The surface that this nanobody covered on the sulfur carrier protein ThiS was a patch of largely nonpolar strand residues, bordered by loops rich in glycine and charged side chains. All structures and binding effects here were computed, and none was tested by experiment.

The target sequence was: MPDPAHDHHLHAAPDEAPVDADPVGAVRVHVNDEPRTVATGTTCRDLVADLTGRAIGDDGRPLEGPGLGSALAVDGEVVPRGAWALTPLTDGARLEFVTAVQGG

The starting nanobody was: QVQLVESGGGLVQAGGSLRLSCAASGRPISDFIMAWFRQAPGKEREFVAAVNDDGETYYADSVKGRFTISRDNAKNTVFLQMNSLKPEDTAVYYCAAFPNDYYYVDPDEDVYWGQGTQVTVSS

The predicted pose of the binder on its target:
Amino acid sequence: MPDPAHDHHLHAAPDEAPVDADPVGAVRVHVNDEPRTVATGTTCRDLVADLTGRAIGDDGRPLEGPGLGSALAVDGEVVPRGAWALTPLTDGARLEFVTAVQGG
Amino acid sequence: QVQLVESGGGLVQAGGSLRLSCAASGRPISDFIMAWFRQAPGKEREFVAAVNDDGETYYADSVKGRFTISRDNAKNTVFLQMNSLKPEDTAVYYCAAFPNDYYYVDPDEDVYWGQGTQVTVSS
């Protein structure tokens, strides 16, 4: 590693390669066509929480604040909110995640 | 409750176009994210396209550039314009409505489906 020039002995450099850095215990998915790497065992609920910035309960409802209108499909099939916490992401899964932008 | 009725399916030759409509009743479509799914014989139902309440659209890779989803809240209707049709687009097409519920959504029932309309694309 390292750092710059390695300096050290090693290693600096800008920095390590990021995406390949998740080999152990990681899966790769696509969300709305963008690749994303998550830890093995990450569920749809965990992903939605990360995508929206909201804490999401086991029933798929935000723990605080207004409700979250959304639709999630994994490999083309709808995953209802009550199943999000029970549905782990699998490697290569393609997700479509759509949220409502409720103006009032 | 909302009821959804699809129409506009039919037989068309490859390269042709069709426009599907989904007329909603009971509630305004402005309450929902609206979507199209399809199911070919022997296969599972798969996502095709969606449009949210702000007009943002989402498409499966297999239909990007060929299909366009749109909504007309005044007519309470959602459309799917399908261009450059291929035999692999043959399926029953279903309209779906997902509530824009900012306050409460039943965790186990959060989608409404139409009965579907058949699209058959011959080579």

Numbering ran sequentially along each chain, with no antibody scheme. The binder's I33 lay against target S70 and V98 through A100, while its F37, F98 and W113 gathered around target V78. At the edges, binder D61, K64 and D110 formed salt bridges with target R94, D33 and R81, respectively.

The first round combined Y to L at position 58, N to D at position 100 and P to S at position 107, and predicted affinity decreased sharply. Binder Y58 in CDR2 had rested on target N32 and V98. In CDR3, N100 had touched target A100, while P107 had no stable partner. The variant could not be placed reliably, and no single replacement could be blamed.

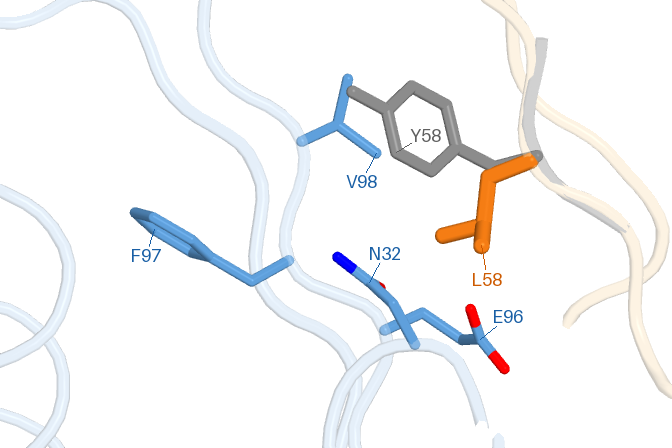
Y to L at position 58, overlaid on the earlier pose, with the old side chain gray, the new one orange and target N32, E96, F97 and V98 blue. Each close-up shows one of several predicted models, with close polar atoms joined by dashes; the description keeps to bonds found in a majority of the models.

Next came Y to D at position 103, in CDR3, and the predicted effect was positive. The tyrosine had only grazed target R61 and G67, and the aspartate made no lasting contact. A negative charge may have suited the nearby arginine, though the contacts did not establish that. This became the parent sequence.

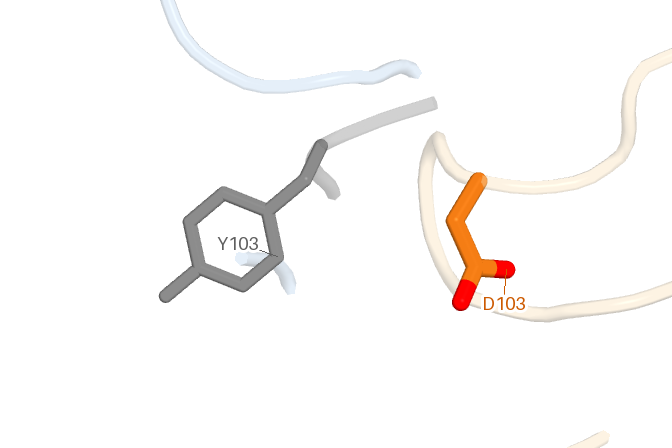
Y to D at position 103, with the old binder overlaid on the new pose.

With Y to R at position 58, the nanobody was predicted to bind more weakly. Arginine still reached target N32 but lost V98, and framework F47 lost its packing and backbone hydrogen bond with target G76. The aromatic ring probably made a better cover for the nonpolar valine.

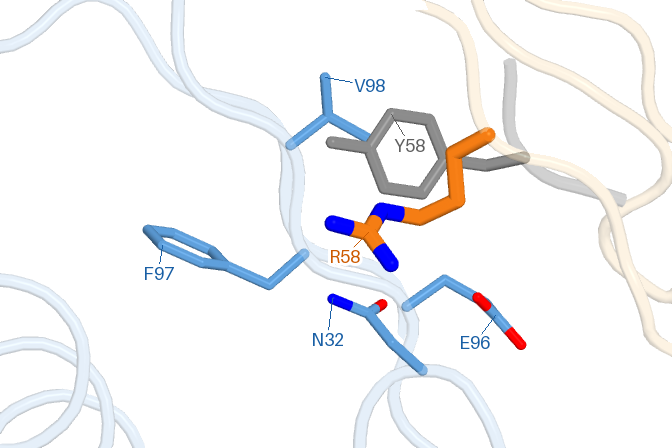
Y to R at position 58, beside target N32, E96, F97 and V98.

Round four, Y to L at position 102 in CDR3, left predicted affinity about level. Tyrosine had leaned on target G67, whereas leucine met L68, G69 and R81 and hydrogen-bonded to R61 through its backbone. The wider contact brought no clear gain, so the parent sequence stayed.

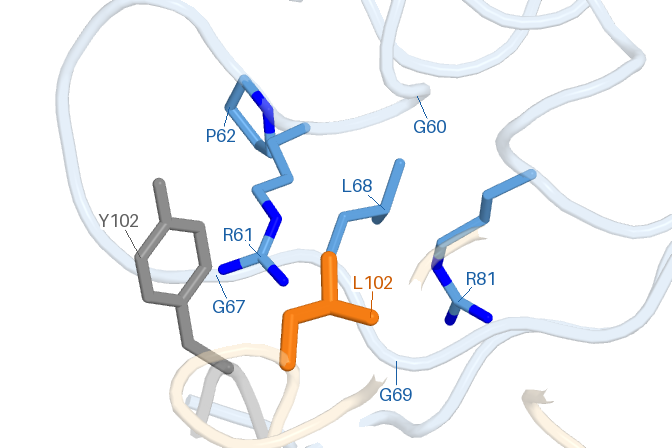
Y to L at position 102, among target R61, G67, L68, G69 and R81.

The replacement of D to F at position 53, in CDR2, came out far behind in the prediction. Aspartate had hydrogen-bonded to the backbone of target V101 and Q102. Phenylalanine lay against target G69 and A100 but could not accept those bonds, and its packing was apparently a poor substitute.

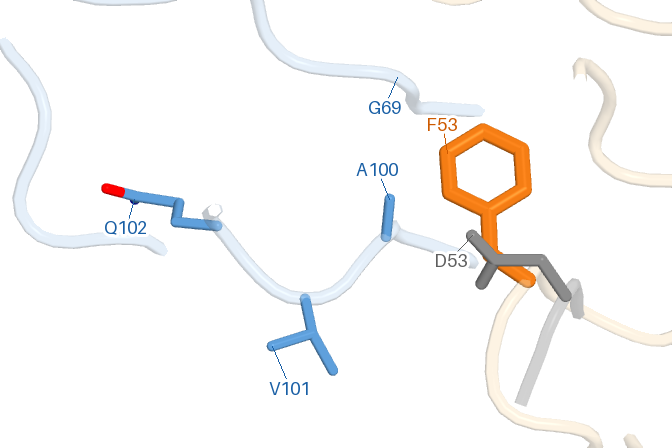
D to F at position 53, near target G69, A100, V101 and Q102.

Round six tried Y to E at position 58, with a strongly negative predicted effect. Glutamate kept contact with target N32 and V98 and even added a hydrogen bond to N32, although binder D53 slipped off target A100. Placing an acid against a valine, near target E96, may have cost more than the bond returned.

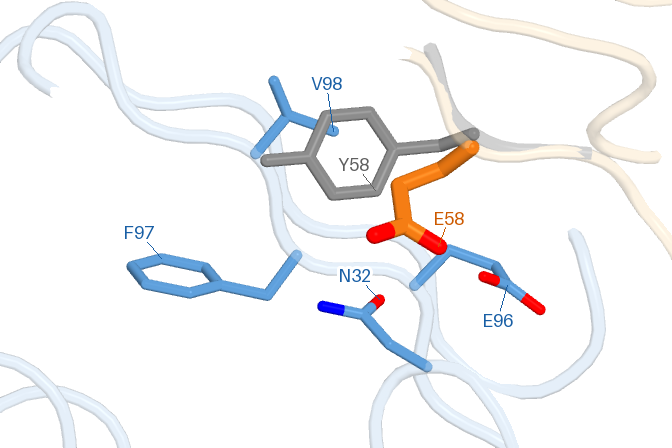
Y to E at position 58, beside target N32, E96, F97 and V98.

After A to L at position 50, also in CDR2, predicted affinity decreased steeply. Alanine had just brushed target V98, and the variant gave no dependable binding pose. Perhaps there was no room for a larger side chain.

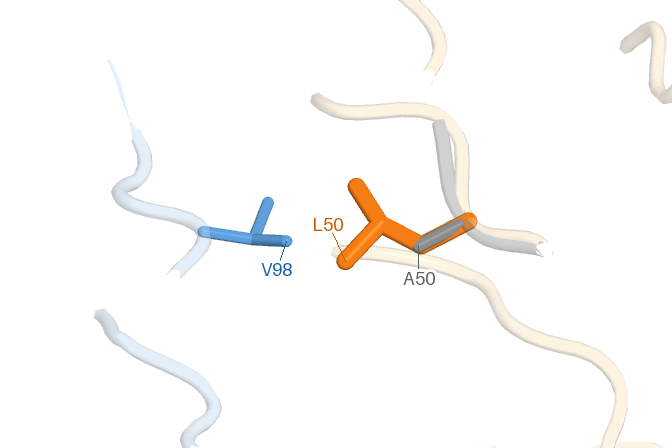
A to L at position 50, overlaid on the earlier pose near target V98.

Round eight made Y to W at position 59, and the variant came out behind in the prediction. Either ring at this CDR2 position only skimmed target E96, so the contacts left the decrease unexplained.

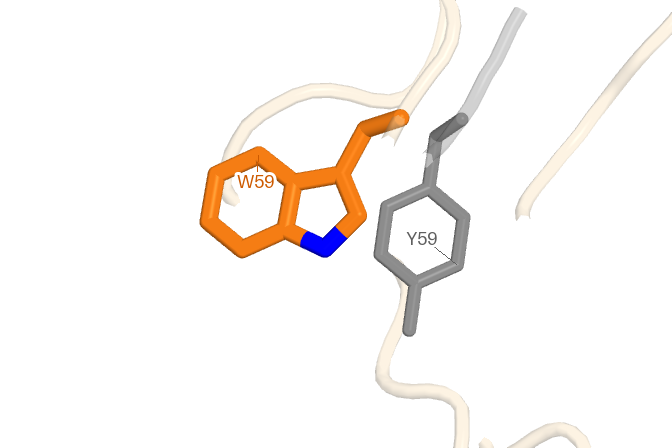
Y to W at position 59, with no target residue close enough to draw.

On its own, N to D at position 100 was predicted to make binding much weaker. In the parent sequence, asparagine packed against target A100 and shared a backbone hydrogen bond with G69. Aspartate scarcely reached either. Since the two side chains are similar in shape, charge was the likely problem.

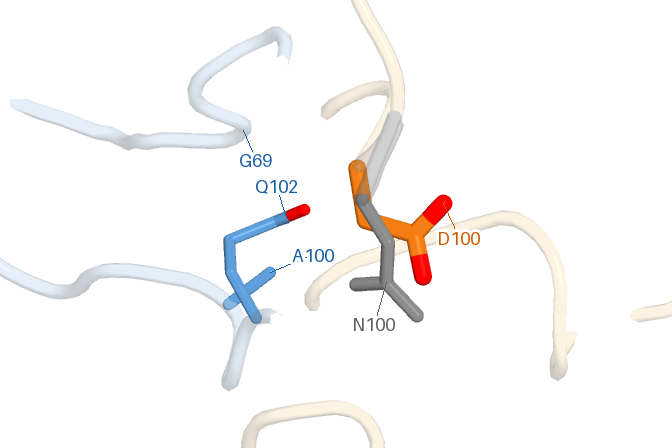
N to D at position 100, near target G69, A100 and Q102.

For F to L at position 98, in CDR3, the predicted effect was strongly negative. Leucine met the same target residues, A71 and V78, but binder I33 shifted away from target T99 and A100 toward A71. The larger ring may have held the surrounding interface in register.

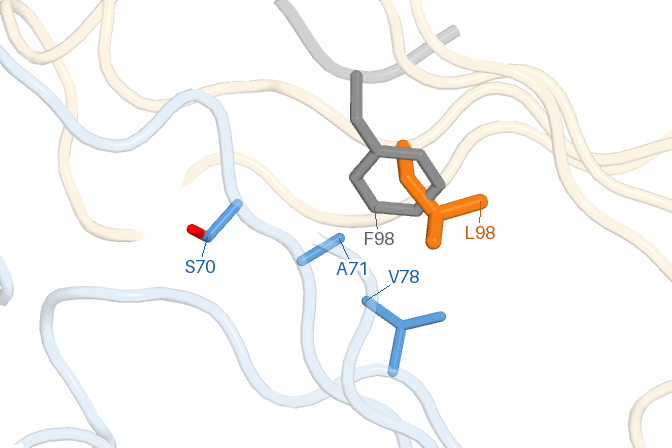
F to L at position 98, against target S70, A71 and V78.

Round eleven joined N to I at position 100, Y to L at position 102 and P to S at position 107, and predicted affinity increased. Isoleucine preserved the backbone bond to target G69 and the packing against A100. Leucine spread across target R61, G67 through G69, and R81, and binder D103 gained a hydrogen bond to the target's G67 backbone. Serine gave up the contacts that proline had by then made with target R81 and G82. Aliphatic side chains plausibly suited this loop, but the leucine alone had been neutral, so credit stayed with the combination. All three entered the parent sequence.

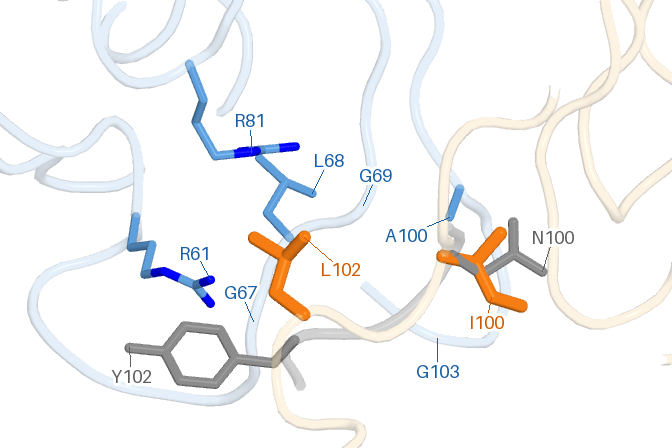
Y to L at position 102 and N to I at position 100, with target R61, G67, L68, G69, R81 and A100.

Then S to F at position 107 lowered predicted affinity. Neither residue held a steady contact with the target, but binder L102 lost its packing against target R61 and G67, suggesting an indirect effect on the shape of CDR3.

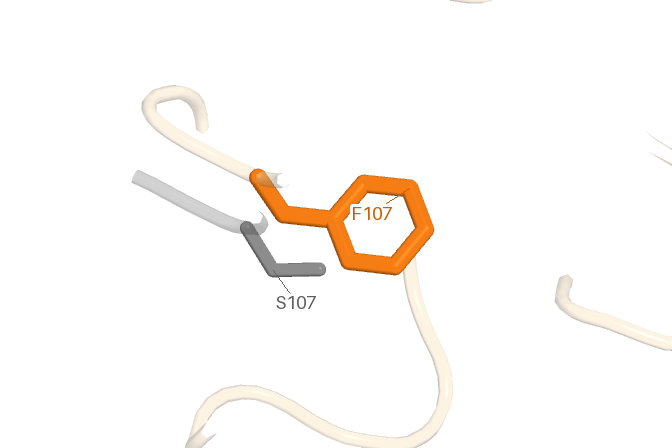
S to F at position 107, with no target residue within drawing range.

A variant carrying L to W at position 102 was predicted to bind more weakly. Tryptophan touched target G60, R61 and R81, but lost G67 through G69 and the hydrogen bond to R61. Binder D103 also lost its bond to target G67. The bulky ring seemed unable to settle where leucine had.

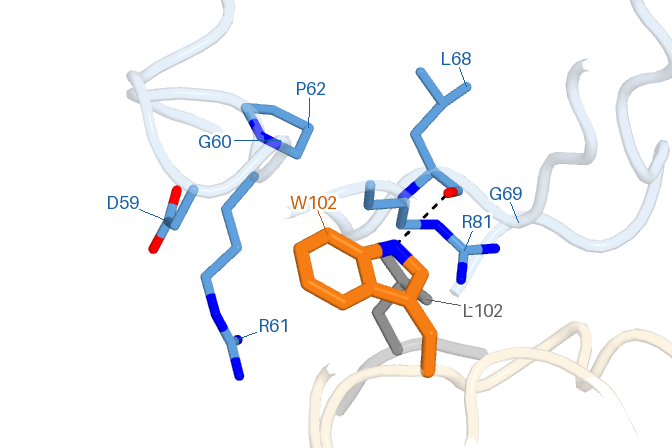
L to W at position 102, among target G60, R61, L68, G69 and R81.

Round fourteen brought D to G at position 54, I to R at position 100 and L to Y at position 102, and it came out behind in the prediction. Glycine in CDR2 largely let go of target V101, arginine lost the backbone bond to target G69, and tyrosine retained only target R81. Any of these losses could have contributed.

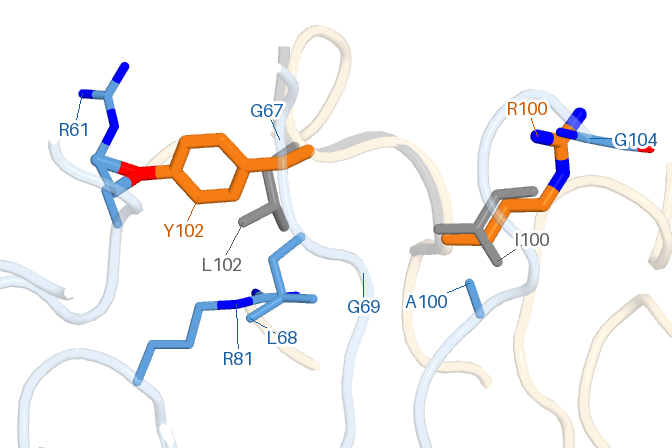
L to Y at position 102 and I to R at position 100, with target R61, G67, G69, R81 and A100.

With V to S at position 105, in CDR3, the nanobody was predicted to bind more tightly. Neither residue had a steady partner on the target, so direct contacts offered no explanation, though serine may have been more comfortable facing solvent. The replacement was carried forward.

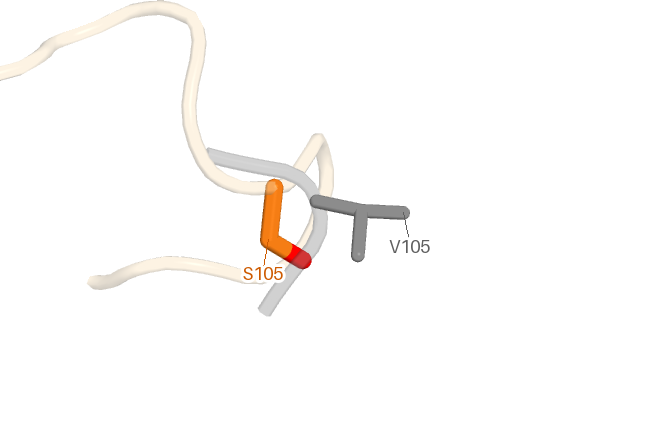
V to S at position 105, with no target residue near enough to show.

Round sixteen combined D to N at position 54, Y to N at position 59 and L to R at position 102, and predicted affinity decreased greatly. Binder N54 still touched target V101, and position 59 stayed peripheral. Arginine kept the backbone bond to target G67 but traded leucine's broad packing for target Q102, while binder I100 lost its bond to target G69. Repulsion from target R61 and R81 was plausible, though the arginine was never tried alone.

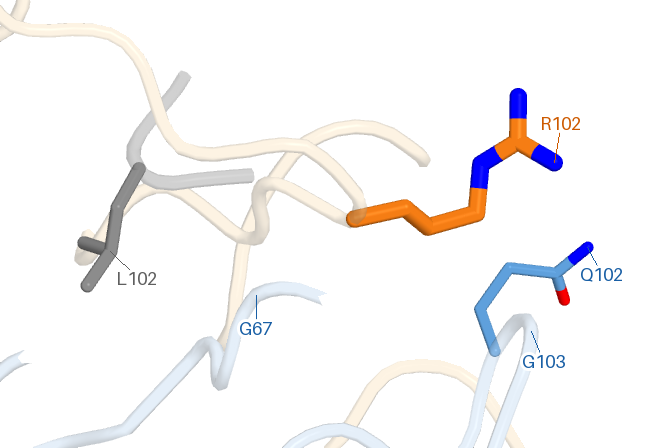
L to R at position 102, with the old binder overlaid on the new pose near target G67, Q102 and G103.

The best design was therefore that of round fifteen, carrying I100, L102, D103, S105 and S107, all in CDR3. It came out far ahead of the start in the prediction, with a confidently modeled interface in which D103 also formed a salt bridge to target R61.

Its sequence was: QVQLVESGGGLVQAGGSLRLSCAASGRPISDFIMAWFRQAPGKEREFVAAVNDDGETYYADSVKGRFTISRDNAKNTVFLQMNSLKPEDTAVYYCAAFPIDLDYSDSDEDVYWGQGTQVTVSS

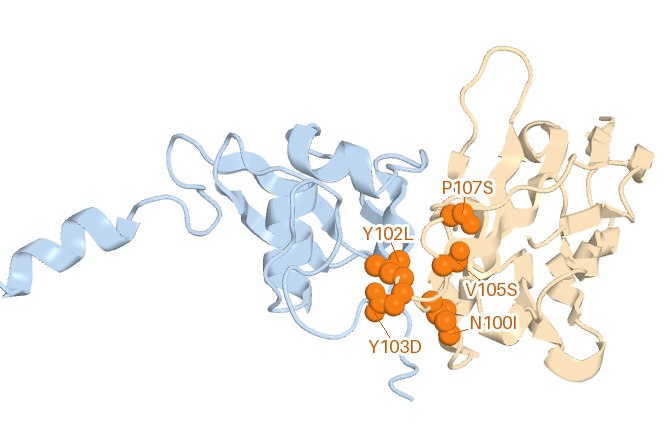
The whole final complex, with the target pale blue, the binder pale orange and side chains that differ from the start as orange spheres.

So what did this target want from a binder? The predictions favored a nonpolar core of binder I33, F37, F47, F98 and W113, with an aromatic Y58 over target V98 and a hydrogen-bond acceptor, D53, facing the backbone of target V101 and Q102. In CDR3 they favored aliphatic I100 and L102 along the target's glycine-rich loop, in combination with S107, plus an acidic D103 near target R61 and a small, polar S105. They disfavored charge at position 58, an acid at 100, leucine in place of the ring at 98, and added bulk at 50, 53, 59, 102 or 107.